A nanobody against a Bacillaceae HPr domain-containing protein

The starting design is a nanobody (VHH) that lays its framework sheet and nearby loops against a mostly helical face of its target, an HPr domain-containing protein from Bacillaceae.

Starting design: QLQLVESGGGLVQAGGSLRLSCTASGSYSYIGWFRQGPGKEREFVAVIIVSSGTTYYVDSVKGRFTISRDNAKNTLYLQMNSLKSEDTAVYYCAAKTRLRGSPGYWGKGTRVTVSS

Target: MIEKQYHFSASIGLARLASTLVRISNKHLSKVVVEYKGITVELDYTLESIMDVMSLDIRPGDLFHIRFVGIDEVQALQLIEDQFGKMNL

A model of the two together, with the target as the first chain:
């Protein structure tokens, strides 16, 4: 299991973050879990999981966590962090 | 079992406006719109989080589209202004009930065609 903490940038919309996480989760076997203020969302490989992430209502400047659990967890983390670099997280 | 029925699609000229409706048969925690353009993957458009009233939009529609609800009619709306040819798609209403990770419910979709 890998867990990382991130700041949510005001320059990125929550819809873009959520769409990116769901797309990467769908490409991997590892479970991707987003946590904000004690509430967790497990991404379940469906497009409507975008709404689950948005329901967390993550505010700009706040911290949130992503957990990666599975055989390809390092690869999922690496791809997510690559995409976050492109989005200025 | 939650049922969602979309309506209001049609043919409209670029720069025009259209209002989509989605009537729900029951309660939900979040409800929104997705769309699928020709040869494209289905993409997120807008959502309302019922508990907070908060709305979110994909960047390409901000300032042009407005999502809203009429609680008395249990109906979701998408007001689409300043329409572009890129907005041509089948628009789907989607909702989730009370729990994150629960199954999503989808309507059959309503077709919007924006001509130049």
């Amino acid at each position: 299991m890998i867990e990382k903490q991130y700041h949510f940038s005001a320059s990125i919309g929550l819809a873009r973050l959520a769409s990116t996480l769901v797309r990467i989760s769908n490409k991997h076997l590892s479970k991707v879990v987003v946590e904000y203020k004690g509430i967790t969302v497990e991404l379940d490989y469906t497009l409507e999981s975008i709404m689950d992430v948005m329901s967390l209502d993550i505010r700009p400047g706040d911290l949130f966590h992503i957990r990666f659990v599975g055989i390809d967890e390092v690869q999922a983390l690496q791809l997510i962090e690559d995409q976050f670099g492109k989005m200025n997280l | 079992q939650l049922q969602l029925v979309e309506s209001g699609g049609g043919l409209v000229q670029a720069g025009g406006s259209l209002r989509l409706s989605c009537t729900a048969s029951g309660s939900y925690s979040y409800i929104g719109w997705f769309r699928q353009g020709p040869g494209k993957e289905r993409e997120f458009v807008a959502v309302i989080i019922v508990s907070s009233g908060t709305t979110y939009y994909v960047d390409s529609v901000k300032g042009r589209f407005t999502i809203s609800r009429d609680n008395a009619k249990n109906t979701l709306y998408l007001q689409m202004n300043s329409l572009k040819s890129e907005d041509t798609a089948v628009y789907y209403c989607a909702a989730k009930t009370r729990l994150r990770g629960s199954p999503g419910y989808w309507g059959k979709g309503t077709r919007v065609t924006v001509s130049s």

Numbering is sequential along each chain, not by an antibody scheme. The binder's Phe34, Phe44 and Val47 cover a hydrophobic patch formed by target Leu47, Ile50, Met51 and Met54. Around it, binder Tyr30 and Lys96 meet target Asp52, while binder Tyr56, Arg100 and Trp106 hydrogen bond to target Asp57, Ser55 and Glu48, respectively. Nothing here is assayed; all structures and binding effects are a model's predictions. Each mutant is compared with the working design, the best so far.

1. What does R100K do to binding? Result: It is predicted to weaken binding. Binder Arg100 lies against target Ile39 and Val41 and hydrogen bonds to the side chain and backbone of Ser55, whereas lysine only grazes Thr40. Positive charge alone apparently cannot replace the guanidinium group in this setting.

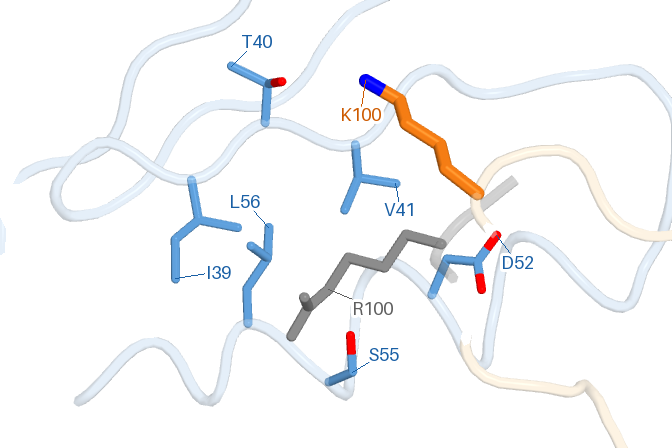
R100K, with the old side chain gray, the new one orange, and target residues including Ile39, Thr40, Val41 and Ser55 blue. Throughout, dashed lines are the polar contacts of just the one model drawn; the discussion ignores those that don't recur across predictions.

2. How does Y56F, which removes a hydroxyl, fare? Result: Predicted affinity decreases. The ring still rests on target Leu14 and Met54, but now touches Asp57 without hydrogen bonding to it. Losing that bond probably explains the cost.

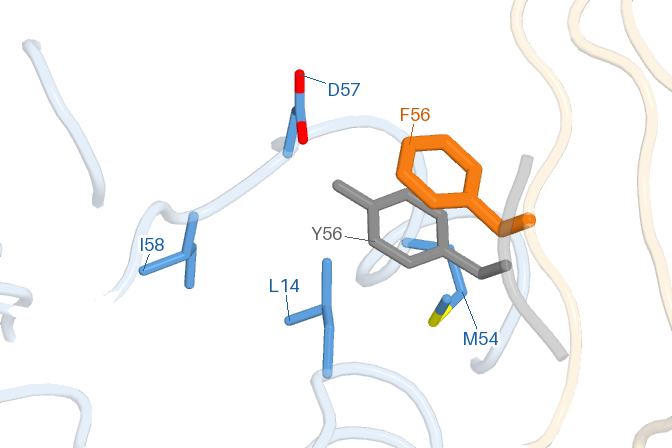
Y56F beside target Leu14, Met54 and Asp57.

3. What follows from V47P in the binder's framework? Result: Predicted binding is greatly reduced. Valine contacts target Met51 and Met54, while the mutant cannot be placed reliably. Proline lacks a backbone NH and may distort the strand facing this patch.

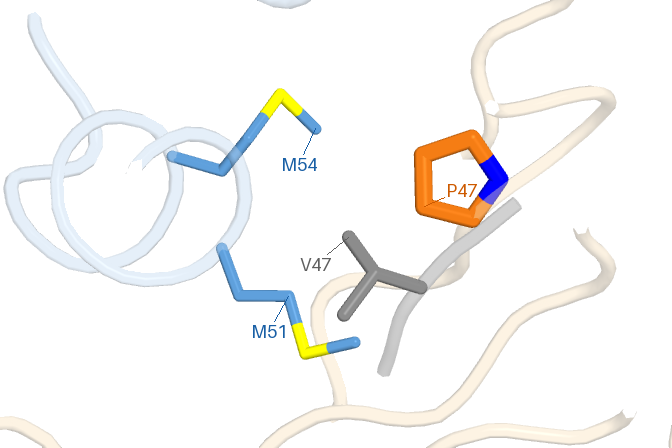
V47P beside target Met51 and Met54.

4. What is the effect of I49H? Result: The mutant is predicted to bind far more weakly. Isoleucine sits against target Ser55; with histidine, no dependable binding arrangement emerges. A broader, polar ring may fit poorly here.

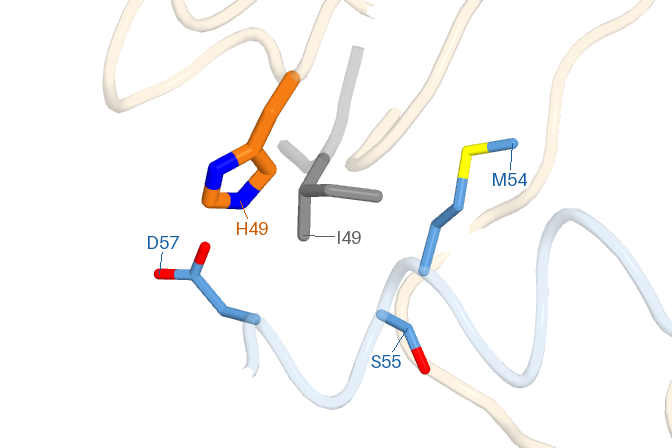
I49H near target Met54, Ser55 and Asp57.

5. How does Y30K, trading a ring for a charged chain, fare? Result: Predicted affinity increases, and this becomes the working design. A hydrogen bond to target Asp52 becomes a salt bridge, the likely source of the gain; contact with Met51 stays and that with Ser55 goes. Elsewhere, binder Glu41 pairs with target Arg23 and binder Lys96 reaches target Met51, while binder Tyr56 and Arg100 leave target Leu14 and Val41, respectively.

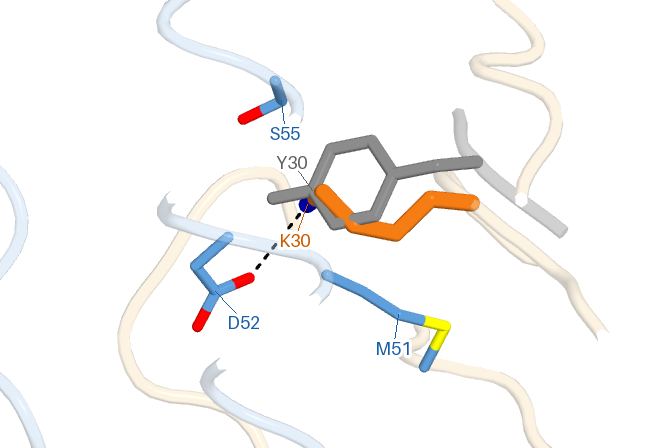
Y30K with target Met51, Asp52 and Ser55.

6. With Lys30 in place, what does R100N do? Result: It is predicted to strengthen binding and is carried forward. Binder Arg100 by now hydrogen bonds to the side chain and backbone of target Thr40, and asparagine keeps only the backbone bond. Binder Lys30 gains contact with target Ser55, and binder Tyr56 regains target Leu14. The recent Glu41 and Lys96 contacts disappear, as does a bond from the binder's Gly104 backbone to target Glu48. The shorter side chain may let the binder settle differently, but these mixed changes give no clear explanation.

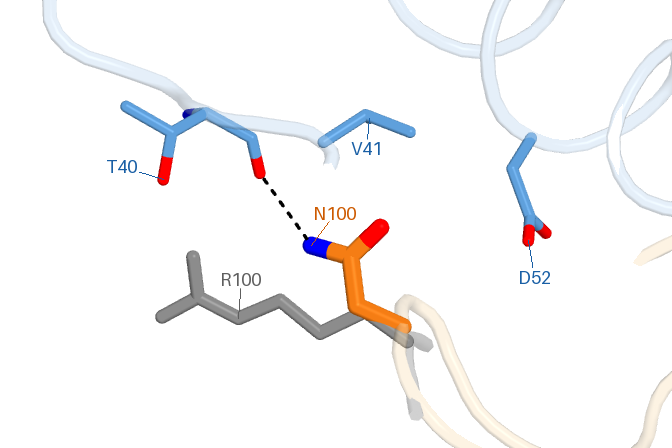
R100N near target Thr40, Val41 and Asp52.

7. What happens with K96R? Result: Predicted affinity decreases sharply. Binder Lys96 forms salt bridges with target Asp44 and Asp52. Arginine retains them and adds hydrogen bonds to Thr46 and Ser49, though it no longer packs against Asp52; binder Glu41 also rejoins target Arg23. The contacts do not explain so large a loss.

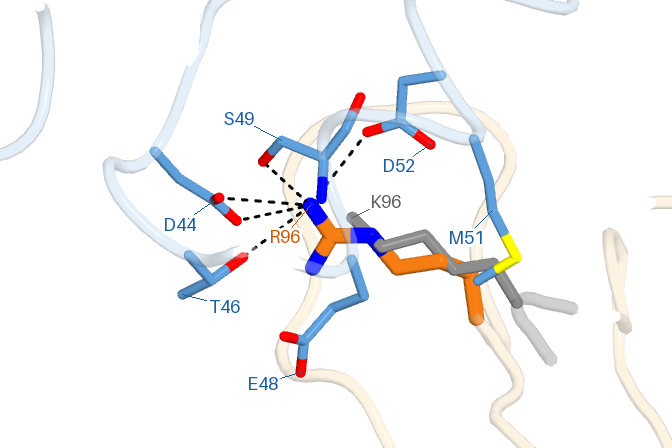
K96R among target Asp44, Thr46, Glu48, Ser49 and Asp52.

8. How does K96Y compare with the working design? Result: It is predicted to be very harmful. The mutant's position on the target is uncertain. Tyrosine cannot reproduce lysine's salt bridges to target Asp44 and Asp52, and its bulk may add to the problem.

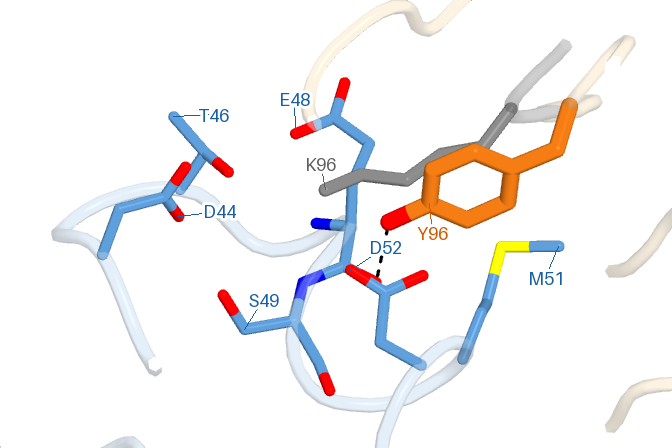
K96Y with target Asp44, Glu48 and Asp52.

9. What does adding a side chain through G104Y do? Result: It is predicted to weaken binding greatly. Binder Gly104 only brushes target Glu48, and the mutant yields no trustworthy complex. The ring may crowd the target helix or reshape the binder's loop.

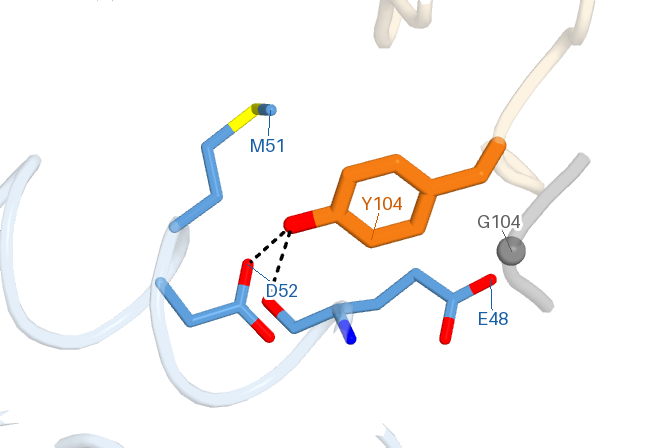
G104Y near target Glu48, Met51 and Asp52.

10. How does I49H fare alongside Lys30 and Asn100? Result: Predicted binding is again much reduced. Isoleucine's contact with target Ser55 gives way to an uncertain placement. The same outcome in both backgrounds suggests a mismatch at this position itself.

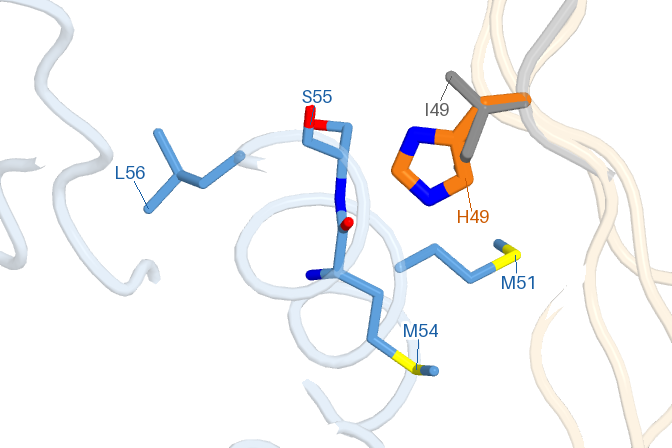
I49H laid onto the earlier design's pose, with target Met51, Met54, Ser55 and Leu56.

11. What is the effect of the branched side chain in G104I? Result: The mutant is predicted to bind far more weakly. Glycine sits lightly beside target Glu48, but the isoleucine version has no convincing fit. The difficulty thus seems to extend beyond aromatic rings.

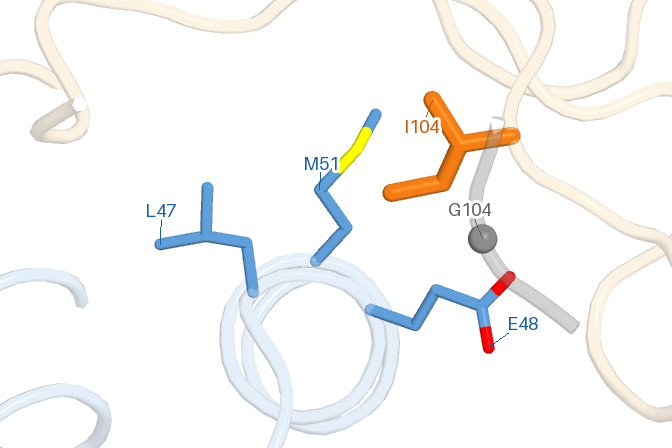
G104I beside target Leu47, Glu48 and Met51.

12. What does G104F do? Result: Predicted affinity decreases steeply. Once more, replacing the glycine next to target Glu48 leaves the complex uncertain. All the replacements tried are bulky, so a need for space cannot be distinguished from a need for glycine's backbone flexibility.

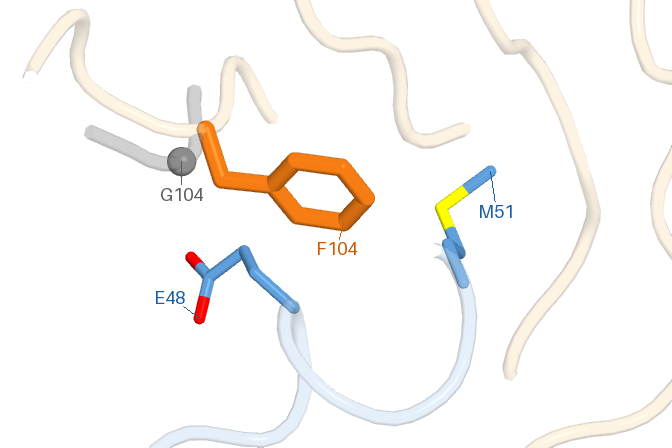
G104F beside target Glu48 and Met51.

13. How does Y56V affect binding? Result: It is predicted to be very harmful. Valine still touches target Met54 but loses Leu14 and Asp57, including the hydrogen bond. Binder Lys30 also leaves target Ser55, while binder Val58 and Lys96 gain target Ala15 and Met51, respectively. Alongside the milder loss with Y56F, this suggests that ring and hydroxyl both contribute.

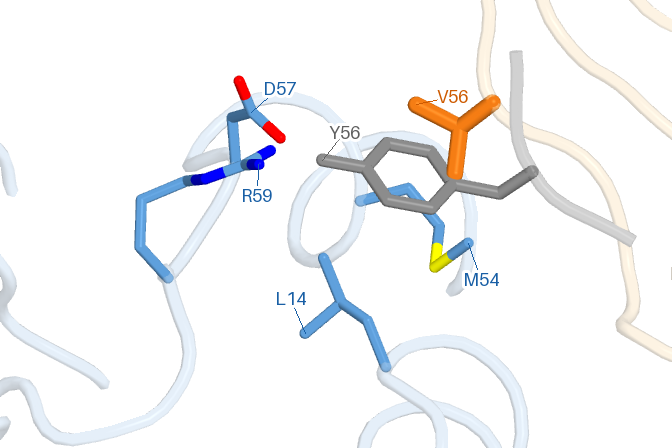
Y56V with target Leu14, Met54, Asp57 and Arg59.

14. What follows from K96P? Result: Predicted binding is greatly reduced. No reliable complex is obtained. Proline removes the charge that pairs with target Asp44 and Asp52, and may also bend the base of the binder's loop.

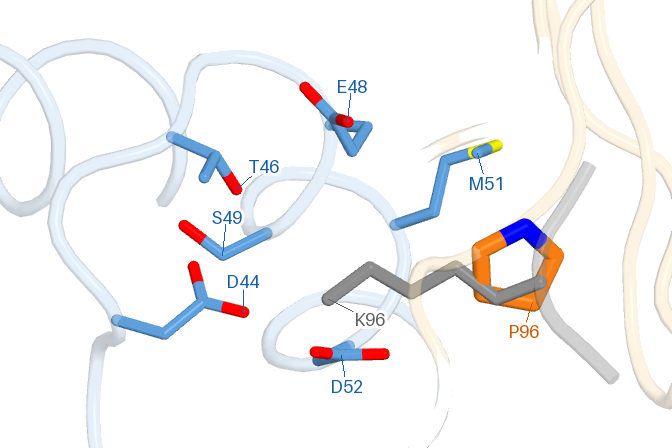
K96P laid onto the earlier design's pose, near target Asp44, Glu48 and Asp52.

15. How does the smaller side chain of N100S fare? Result: Predicted binding is essentially unchanged, and the working design keeps Asn100. Serine exchanges the hydrogen bond to the target's Thr40 backbone for contact with Val41, so that bond appears replaceable.

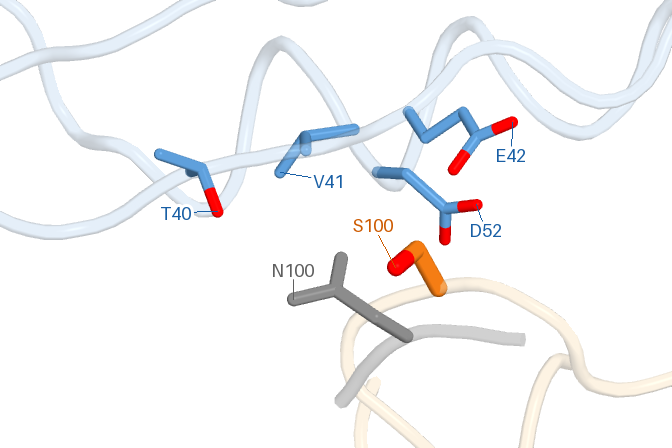
N100S near target Thr40, Val41 and Glu42.

16. What does removing a methyl group through T54S do? Result: The mutant is predicted to bind more tightly and becomes the working design. Binder Thr54 scarcely reaches target Asp57, whereas serine hydrogen bonds to it, as binder Ser52 now does too. Binder Phe34 and Ile49 gain contact with target Glu48 and Met54, respectively. The smaller side chain plausibly lets the loop turn its hydroxyls toward the carboxylate.

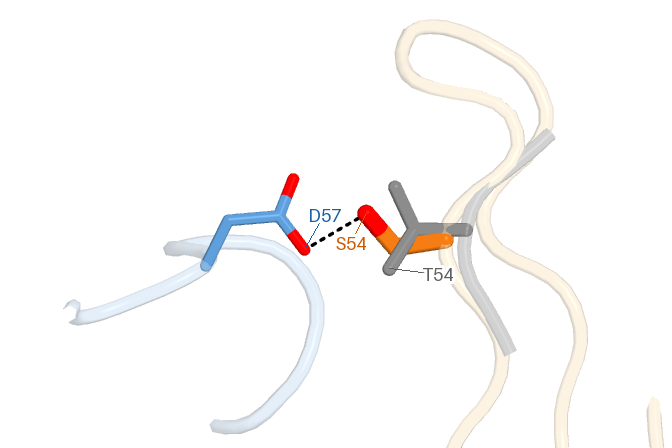
T54S beside target Asp57.

The best design overall is Y30K+T54S+R100N. It is predicted to bind far more tightly than the start, and its interface is modelled with confidence.

Final design: QLQLVESGGGLVQAGGSLRLSCTASGSYSKIGWFRQGPGKEREFVAVIIVSSGSTYYVDSVKGRFTISRDNAKNTLYLQMNSLKSEDTAVYYCAAKTRLNGSPGYWGKGTRVTVSS

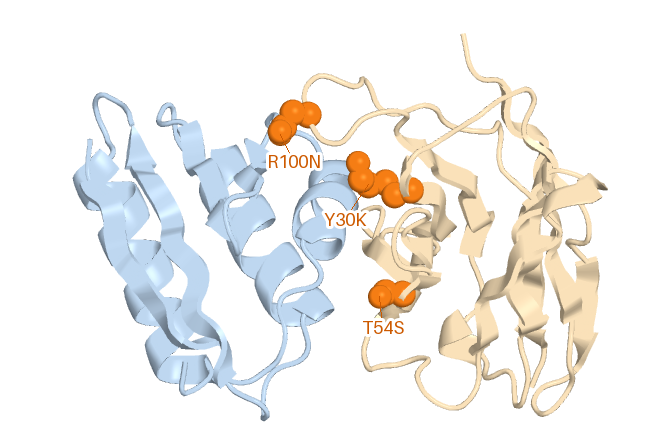
The whole final complex, with the target pale blue, the binder pale orange and side chains that differ from the start as orange spheres.

The predictions favor a hydrophobic centre bordered by partners for the target's acidic residues. Binder Phe34, Phe44, Val47 and Ile49 cover the helix bearing target Met51 and Met54, and binder Trp106 meets target Glu48, although the phenylalanines and tryptophan are untested by mutation. At the border, the preferred binder residues are lysine at 30 for target Asp52, lysine at 96 for target Asp44 and Asp52, and serine at 54 with tyrosine at 56 for target Asp57. With Lys30 present, binder position 100 suits a small, neutral, polar side chain, either asparagine or serine.

In the binder, the predictions disfavor proline at 47, histidine at 49, lysine at 100, bulk at 104 and loss of the ring or hydroxyl at 56. They also disfavor every replacement tried for Lys96, even arginine, which keeps the charge and adds hydrogen bonds.